# Substitutions in a minibinder against a bacterial nucleotidyltransferase domain protein

The starting design is a 67-residue minibinder that lays two helices against its target, a bacterial polymerase beta nucleotidyltransferase domain-containing protein.

Target sequence: MAKAETFNLEAARQAFAQRHARQRTRLLALAGQAQEDFCRIIDMLIHNYHPRRIYQWGSLLHPERFQDISDIDIAVEGWEDPMIGLQALDTACQMTGFPVDLVELDRIHPAHADTIRKEGKLVYERDT

Starting binder sequence: VEERFEELFEQFVQLFKRIVRRRRRKYRGKPEFRAILKRLIRSFRKRFRRYFGGFGGFEEFEEILEQ

This is the structural model for those sequences.
Amino acid sequence: MAKAETFNLEAARQAFAQRHARQRTRLLALAGQAQEDFCRIIDMLIHNYHPRRIYQWGSLLHPERFQDISDIDIAVEGWEDPMIGLQALDTACQMTGFPVDLVELDRIHPAHADTIRKEGKLVYERDT
Amino acid sequence: VEERFEELFEQFVQLFKRIVRRRRRKYRGKPEFRAILKRLIRSFRKRFRRYFGGFGGFEEFEEILEQ
């Protein structure tokens, strides 16, 4: 019995806790990278495509819940020509390795747009 | 008016093709390309449903994505 397998339960618990902490740290860092890309994309949109409003929505509002599969979710208002939205999406996708979901609130179901306006964070609004 | 739908749809398809080409070049020989492509396809399907769901052509768009 003295030479029987002596499993150190405390060492096993510590190793498990460290693995979970490393995963949590990695996902938070990933969310931070996505947030940095979001900010650069917002600056680009303002200067090149002149939206009336920009919202942050989706998983970046809750970085503690960010996953490997999460998108950078952006909502805009004020583009009259849908070709502007496609051009803006193209440019935004070149600025990040994350998938970009760029939504024009003027062109989607009103109920979905209202949800994004209510639950999203307004990050830019054009003066006047 | 139907010409505007066809023009918008064509530009949407060309945008997707350009993005896939740029990602393929950037990630050539890297294992993460398959995951990136899957996320791109999912994102473009979502966008298609939002903007084109009332006009038809949904099956044609999915066929293009699977090429």
């Amino acid at each position: 019995m003295a030479k029987a397998e002596t499993f150190n339960l405390e060492a096993a618990r510590q190793a498990f806790a460290q693995r979970h902490a490393r995963q949590r740290t990695r996902l938070l860092a990933l969310a931070g990278q996505a947030q940095e890309d979001f900010c650069r994309i917002i600056d680009m949109l303002i200067h090149n495509y002149h939206p009336r409003r920009i919202y942050q929505w989706g998983s970046l509002l809750h970085p503690e819940r960010f996953q490997d599969i999460s998108d950078i979710d952006i909502a805009v208002e004020g583009w009259e020509d849908p070709m502007i939205g496609l051009q803006a999406l193209d440019t935004a996708c070149q600025m990040t390795g994350f998938p970009v979901d760029l939504v024009e609130l003027d062109r989607i179901h009103p109920a979905h747009a209202d949800t994004i306006r209510k639950e999203g964070k307004l990050v830019y609004e054009r003066d006047t | 008016v139907e010409e505007r739908f066809e023009e918008l749809f064509e530009q949407f398809v060309q945008l997707f093709k350009r993005i896939v080409r740029r990602r393929r070049r950037k990630y050539r020989g890297k294992p993460e390309f398959r995951a990136i492509l899957k996320r791109l396809i999912r994102s473009f399907r979502k966008r298609f449903r939002r903007y084109f769901g009332g006009f038809g052509g949904f099956e044609e768009f999915e066929e293009i994505l699977e090429q």

Binder helix 1 follows the target's surface from D81 to T96, with L8, F12, L15 and I19 making nonpolar contacts and R18 and R22 pairing with the target's D90. Helix 2 offers R39, K46 and R50 to the target's acidic D71 and D101, while R47 and Y51 hydrogen-bond to the backbone of a target strand.

All structures and changes in binding described here are computational predictions, unconfirmed by measurement. Each variant is compared with the parent sequence, the best design up to that point.

## R22Y + R39W

This variant comes out behind in the prediction and cannot be placed reliably on the target. In the parent, R22 forms a salt bridge with target D90, while R39 pairs with target D71 and hydrogen-bonds to the backbone of D68 and I69. Neutral aromatic rings cannot replace those charge pairs, although either substitution could be responsible.

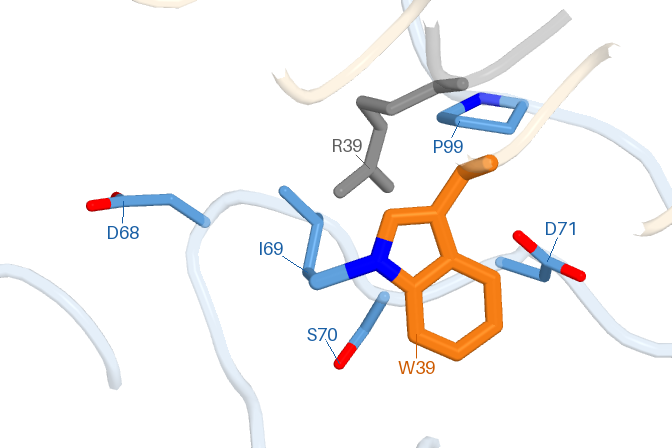
R39W near target D68, I69, S70, D71 and P99, with the old side chain gray, the new one orange and target residues blue. The close-ups each come from a single predicted structure, whose polar contacts are dashed; the text counts only contacts that most of the models share.

## I19H + F44Y

The prediction puts this pair behind the parent, with no dependable binding pose. I19 rests against target C93, a contact that may suit an aliphatic side chain better than polar histidine. F44 has no steady target contact in the parent, so any effect of the added hydroxyl is unexplained.

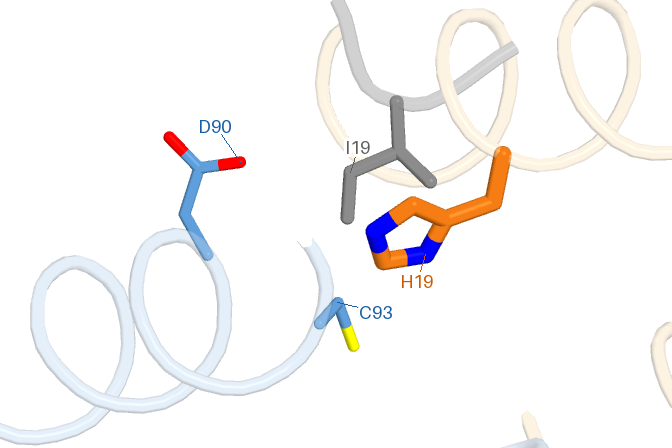
I19H beside target D90 and C93.

## R4F

R4F comes out about level in the prediction and is not retained. Near the start of helix 1, a salt bridge to target D81 gives way to a ring contact with target P82. The two interactions may be of similar value, or both may matter little.

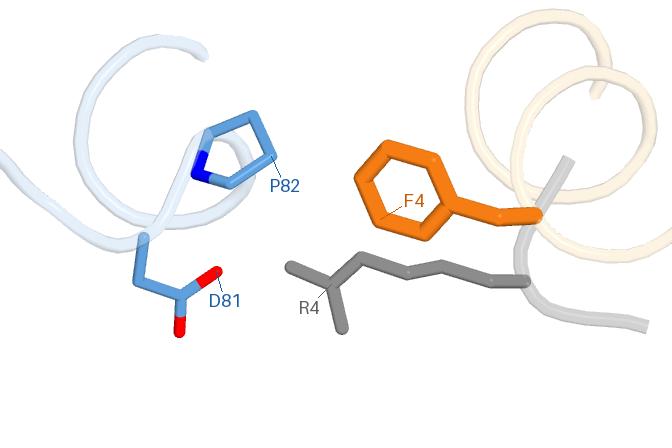
R4F with target D81 and P82.

## R22L + R39Y

Predicted binding falls behind that of the parent, and the pose is uncertain. The salt bridges to target D90 and D71 again lose their arginines. Leucine and tyrosine offer nonpolar surface but no charge, and their separate effects cannot be resolved.

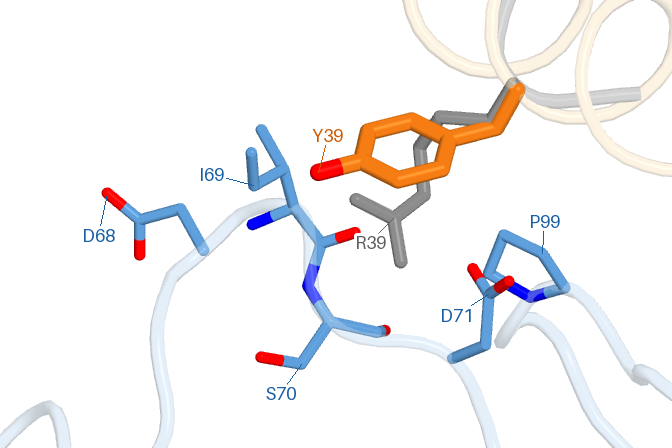
R39Y near target D68, I69, S70, D71 and P99, with the variant laid onto the earlier design's pose.

## R22L + R50V

This combination finishes behind in the prediction, without a well-defined placement. Besides removing the R22 bridge to target D90, it shortens R50 on helix 2, which pairs with target D101 and lies against V103 and I108. Valine has neither the charge nor the reach for that dual role.

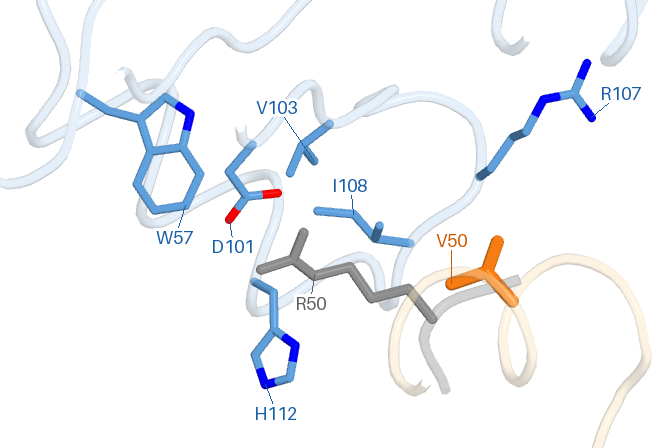
R50V among target W57, D101, V103, R107, I108 and H112.

## L15Y + R22H

The parent stays ahead of this variant in the prediction, which yields no reliable complex. L15 sits against target L89 and D90, where tyrosine may be too bulky. Histidine at position 22, short and mostly neutral, is unlikely to reproduce arginine's salt bridge with D90.

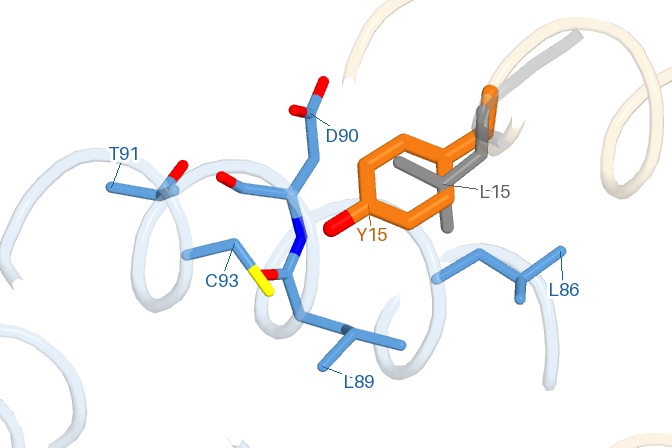
L15Y near target L86, L89, D90, T91 and C93, with the variant laid onto the earlier design's pose.

## F12K + R39L

These substitutions come out behind in the prediction and leave the binder's position unresolved. F12K puts a charge where a ring covered target L86, while R39L removes the group that binds target D71 and the nearby backbone. Either mismatch could account for the result.

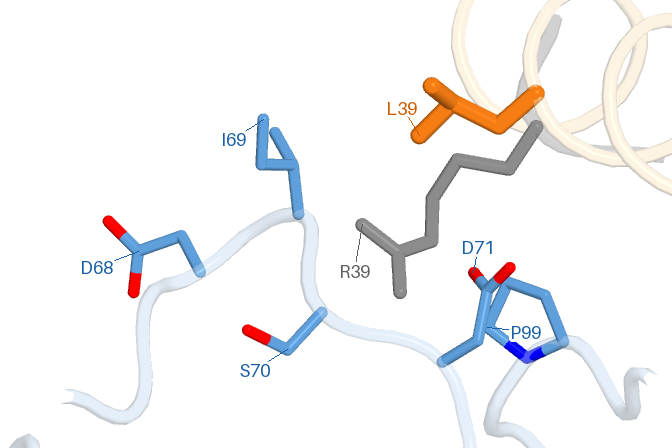
R39L near target D68, I69, S70, D71 and P99, with the variant laid onto the earlier design's pose.

## R47Q + Y51Q

This variant comes out far ahead in the prediction and becomes the parent sequence. R47 touched target L89 and hydrogen-bonded to the L102 backbone, whereas Q47 bonds to the V100 backbone and rests against D101. Q51 has no steady contact, giving up tyrosine's bond to the target's E104 backbone and its contact with R107. Binder S43 gains a hydrogen bond to target D71.

Smaller side chains may let helix 2 sit more comfortably along the strand, and removing a charge beside L89 may help. Neither substitution can be credited alone.

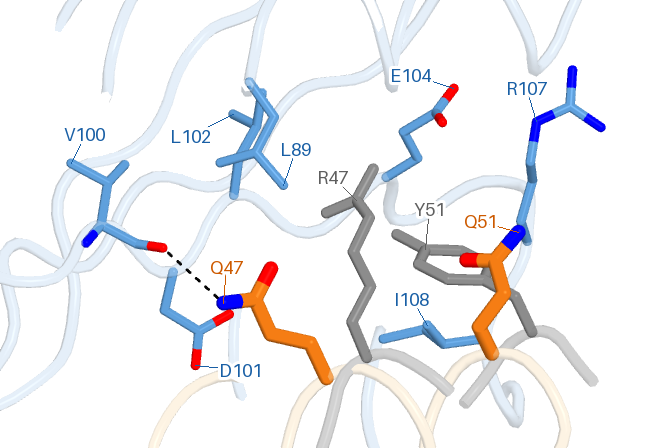
R47Q and Y51Q with target L89, V100, D101, L102, E104, R107 and I108.

## L15V + R50N

The prediction places this pair far behind the new parent and finds no trustworthy pose. L15 now contacts target L86, L89 and D90, and valine may be too short to fill that space. Asparagine at position 50 cannot form the salt bridge to target D101 and offers little surface to V103 and I108.

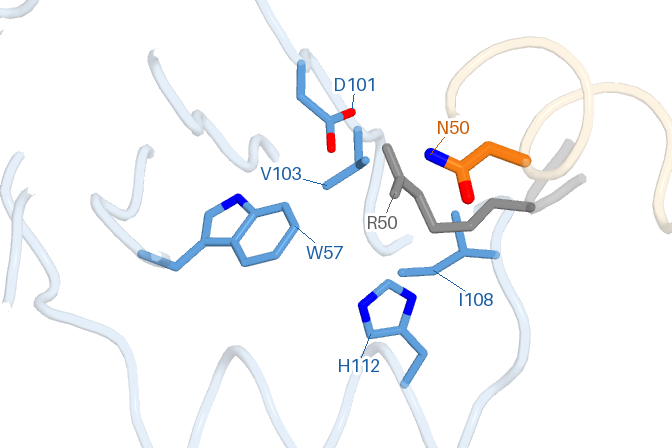
R50N among target W57, D101, V103, I108 and H112.

## I19M + Q51E

Here the variant lands far behind in the prediction. M19 keeps the contact with target C93, and E51 gains a salt bridge to target R107. Helix 2 also changes partners: R42 pairs with target D71, S43 switches from D71 to the V100 backbone, and Q47 loses its bond there.

The contacts do not clearly explain the drop. Repulsion between E51 and target E104 is one possibility, and a new salt bridge evidently does not guarantee better predicted binding.

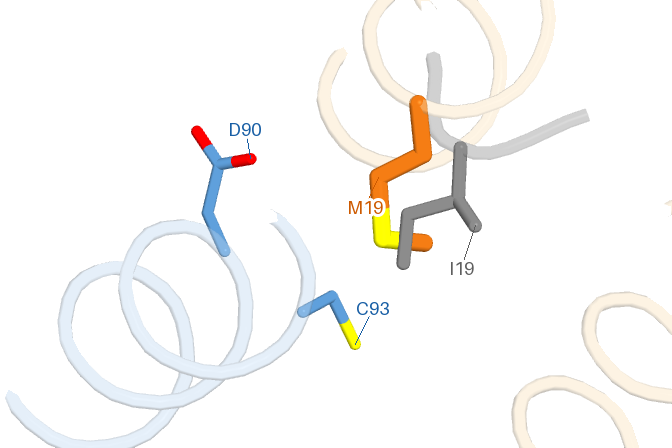
I19M beside target D90 and C93.

## F12H

F12H comes out ahead in the prediction and is carried forward. Phenylalanine contacted target L86; histidine keeps that contact, adds M83 and hydrogen-bonds to the P82 backbone. The pose shifts, bringing binder L15 against target M83 and both I19 and R23 to target D90, the latter through a salt bridge. Binder E7 and L8 lose contact with M83, and L8 also leaves L86.

This single substitution suggests that the site rewards a ring that can also donate a hydrogen bond.

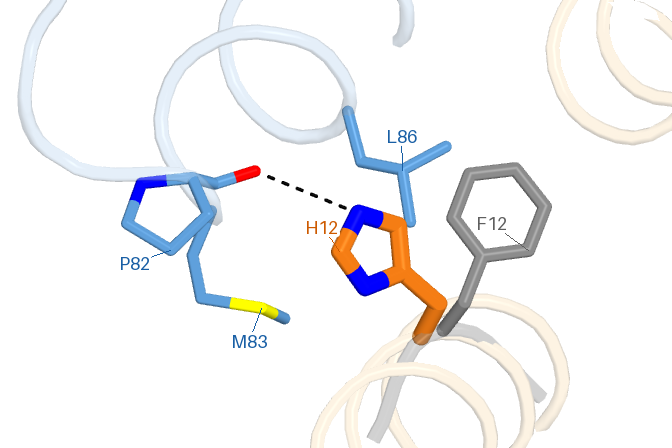
F12H with target P82, M83 and L86, with the old binder laid onto the new pose.

## V1P

The prediction shows essentially no change, and the parent sequence stands. Neither valine nor proline makes a steady target contact from the binder's N-terminus, consistent with a position outside the interface.

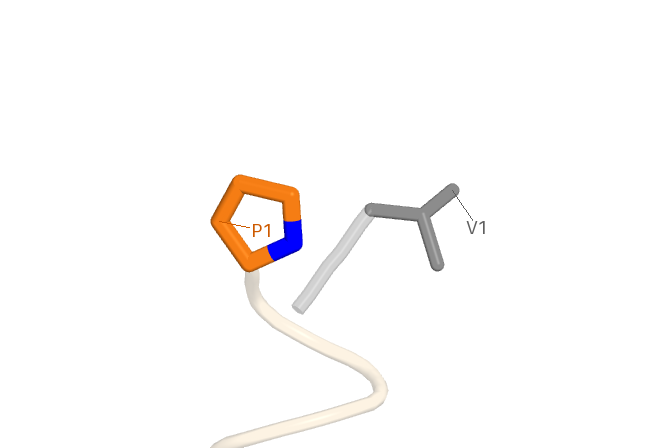
V1P, with the old binder laid onto the new pose and no target residue close enough to be drawn.

## H12L + R50N

This variant trails far behind in the prediction, with no settled pose. Leucine cannot make histidine's hydrogen bond to the target's P82 backbone, and asparagine cannot pair by charge with target D101. Each helix thus gives up a likely anchor.

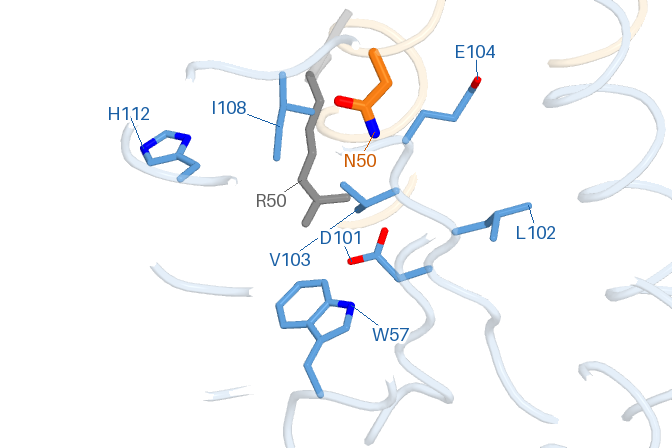
R50N among target W57, D101, L102, V103, E104, I108 and H112.

## Q11L + R50H

Far behind the parent in the prediction, this pair also lacks a reliable pose. Q11 lies against target M83, which leucine could plausibly do too. Suspicion therefore falls more on R50H, which lacks arginine's reach and dependable charge for target D101, though it is not tested alone.

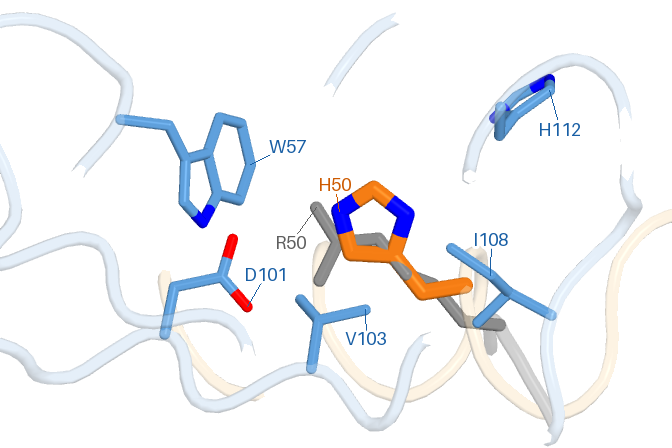
R50H among target W57, D101, V103, I108 and H112.

## F48Y + R50Q

The outcome is a predicted fall far behind the parent, with the binder's placement uncertain. F48 on helix 2 now touches target L86, so tyrosine would bring a hydroxyl toward a nonpolar surface. Glutamine at position 50 keeps some length but loses the charge that complements target D101.

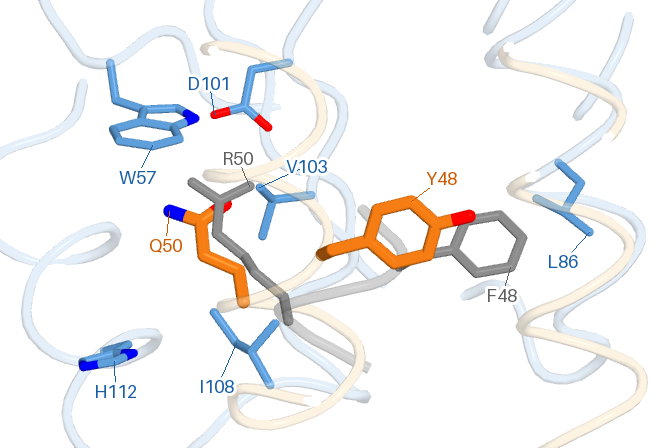
R50Q and F48Y with target W57, L86, D101, V103, I108 and H112.

## H12L + R42Y

This combination ends far behind in the prediction. L12 retains only the contact with target L86, losing M83 and the P82 hydrogen bond. R42 had paired with target D71, bonded to the I69 backbone and touched P99, whereas Y42 makes no steady contact.

The pose shifts, and binder R18 replaces R23 at target D90 while L15 moves from M83 to L89 and D90. This reverses much of the rearrangement seen with F12H, though the loss of R42 may matter as much.

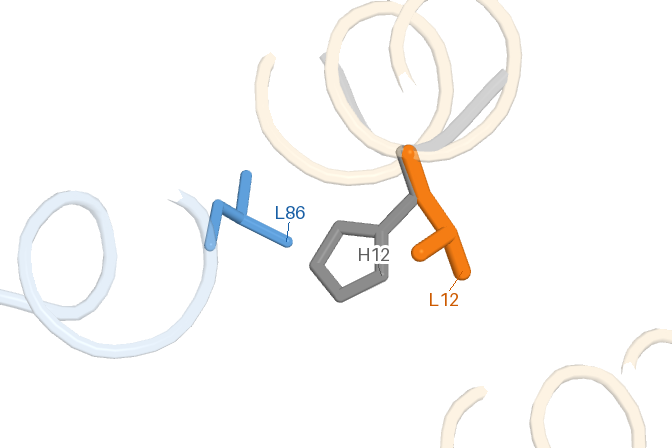
H12L beside target L86, with the old binder laid onto the new pose.

## S43A

S43A draws about level in the prediction and is not adopted. Alanine keeps the contact with target L89 but loses serine's hydrogen bond to the V100 backbone. Elsewhere, binder R42 loses its bond to target I69 and R23 gains one to target Q94. The serine hydroxyl appears dispensable, perhaps because such changes offset one another.

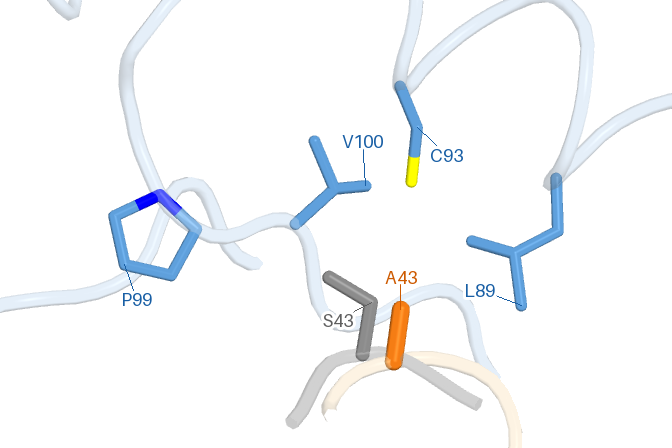
S43A with target L89, C93, P99 and V100.

## R22A + Q47L

This pair comes out ahead in the prediction and becomes the parent sequence. A22 gives up the salt bridge with target D90 and makes no steady contact, but binder R23 still pairs with that aspartate. Q47, which in the parent touches target L89, becomes a leucine contacting both L86 and L89.

Better nonpolar coverage is a plausible explanation, although the substitutions are not separated. R22 is dispensable here, so the earlier setbacks involving it may reflect the accompanying substitutions, larger replacements or the earlier pose.

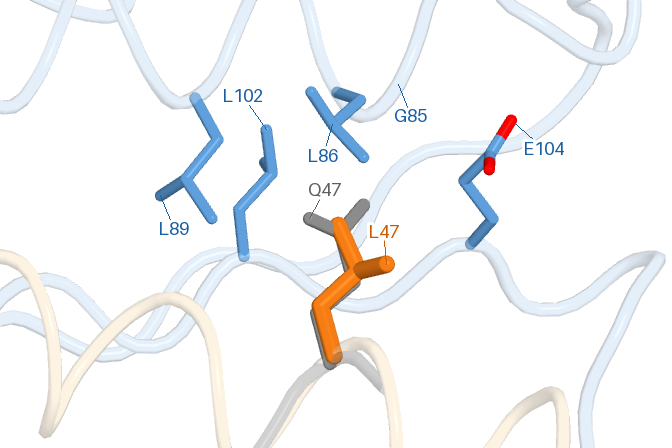
Q47L with target G85, L86, L89, L102 and E104.

## The final design

The best design carries F12H + R22A + R47L + Y51Q. It comes out far ahead of the starting design in the prediction, with a confidently modelled interface.

Final binder sequence: VEERFEELFEQHVQLFKRIVRARRRKYRGKPEFRAILKRLIRSFRKLFRRQFGGFGGFEEFEEILEQ

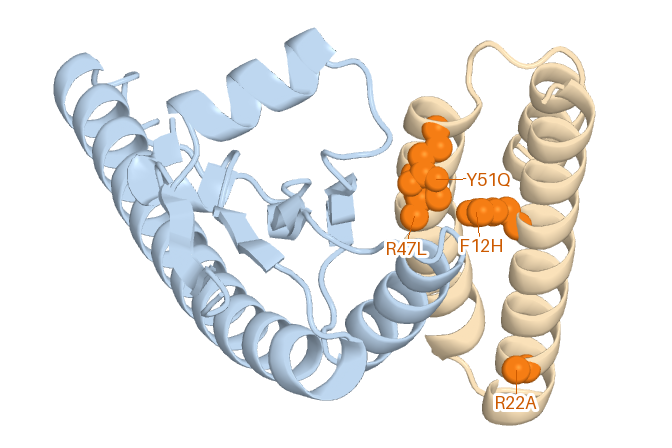
The final complex, with the target pale blue, the binder pale orange and side chains that differ from the start as orange spheres.

## What the predictions favor

The predictions favor nonpolar coverage of the target's M83, L86 and L89, supplied by binder L15, F44, L47 and F48. At binder position 12 they favor histidine, which covers M83 and L86 while hydrogen-bonding to the P82 backbone.

Around this patch, they favor long, positively charged side chains facing the target's aspartates: R23 at D90, R42 and K46 at D71, and K46 and R50 at D101. R50 also lies against target V103, I108 and H112. Every variant replacing it falls behind, although each carries a second substitution. Binder R39, finally resting against target G97 to P99, is worth keeping on similarly indirect evidence.

Neutral glutamine is favored at position 51, where it ends up hydrogen-bonding to target E104 and touching R107. Positions 1, 4 and 43 tolerate the substitutions tried, and position 22 can be alanine when R23 serves D90. The changes to avoid, all inferred from paired substitutions, are neutralizing R42 or R50, replacing H12 with leucine, putting an acid at position 51, and shrinking or adding polarity to L15 or adding a hydroxyl to F48.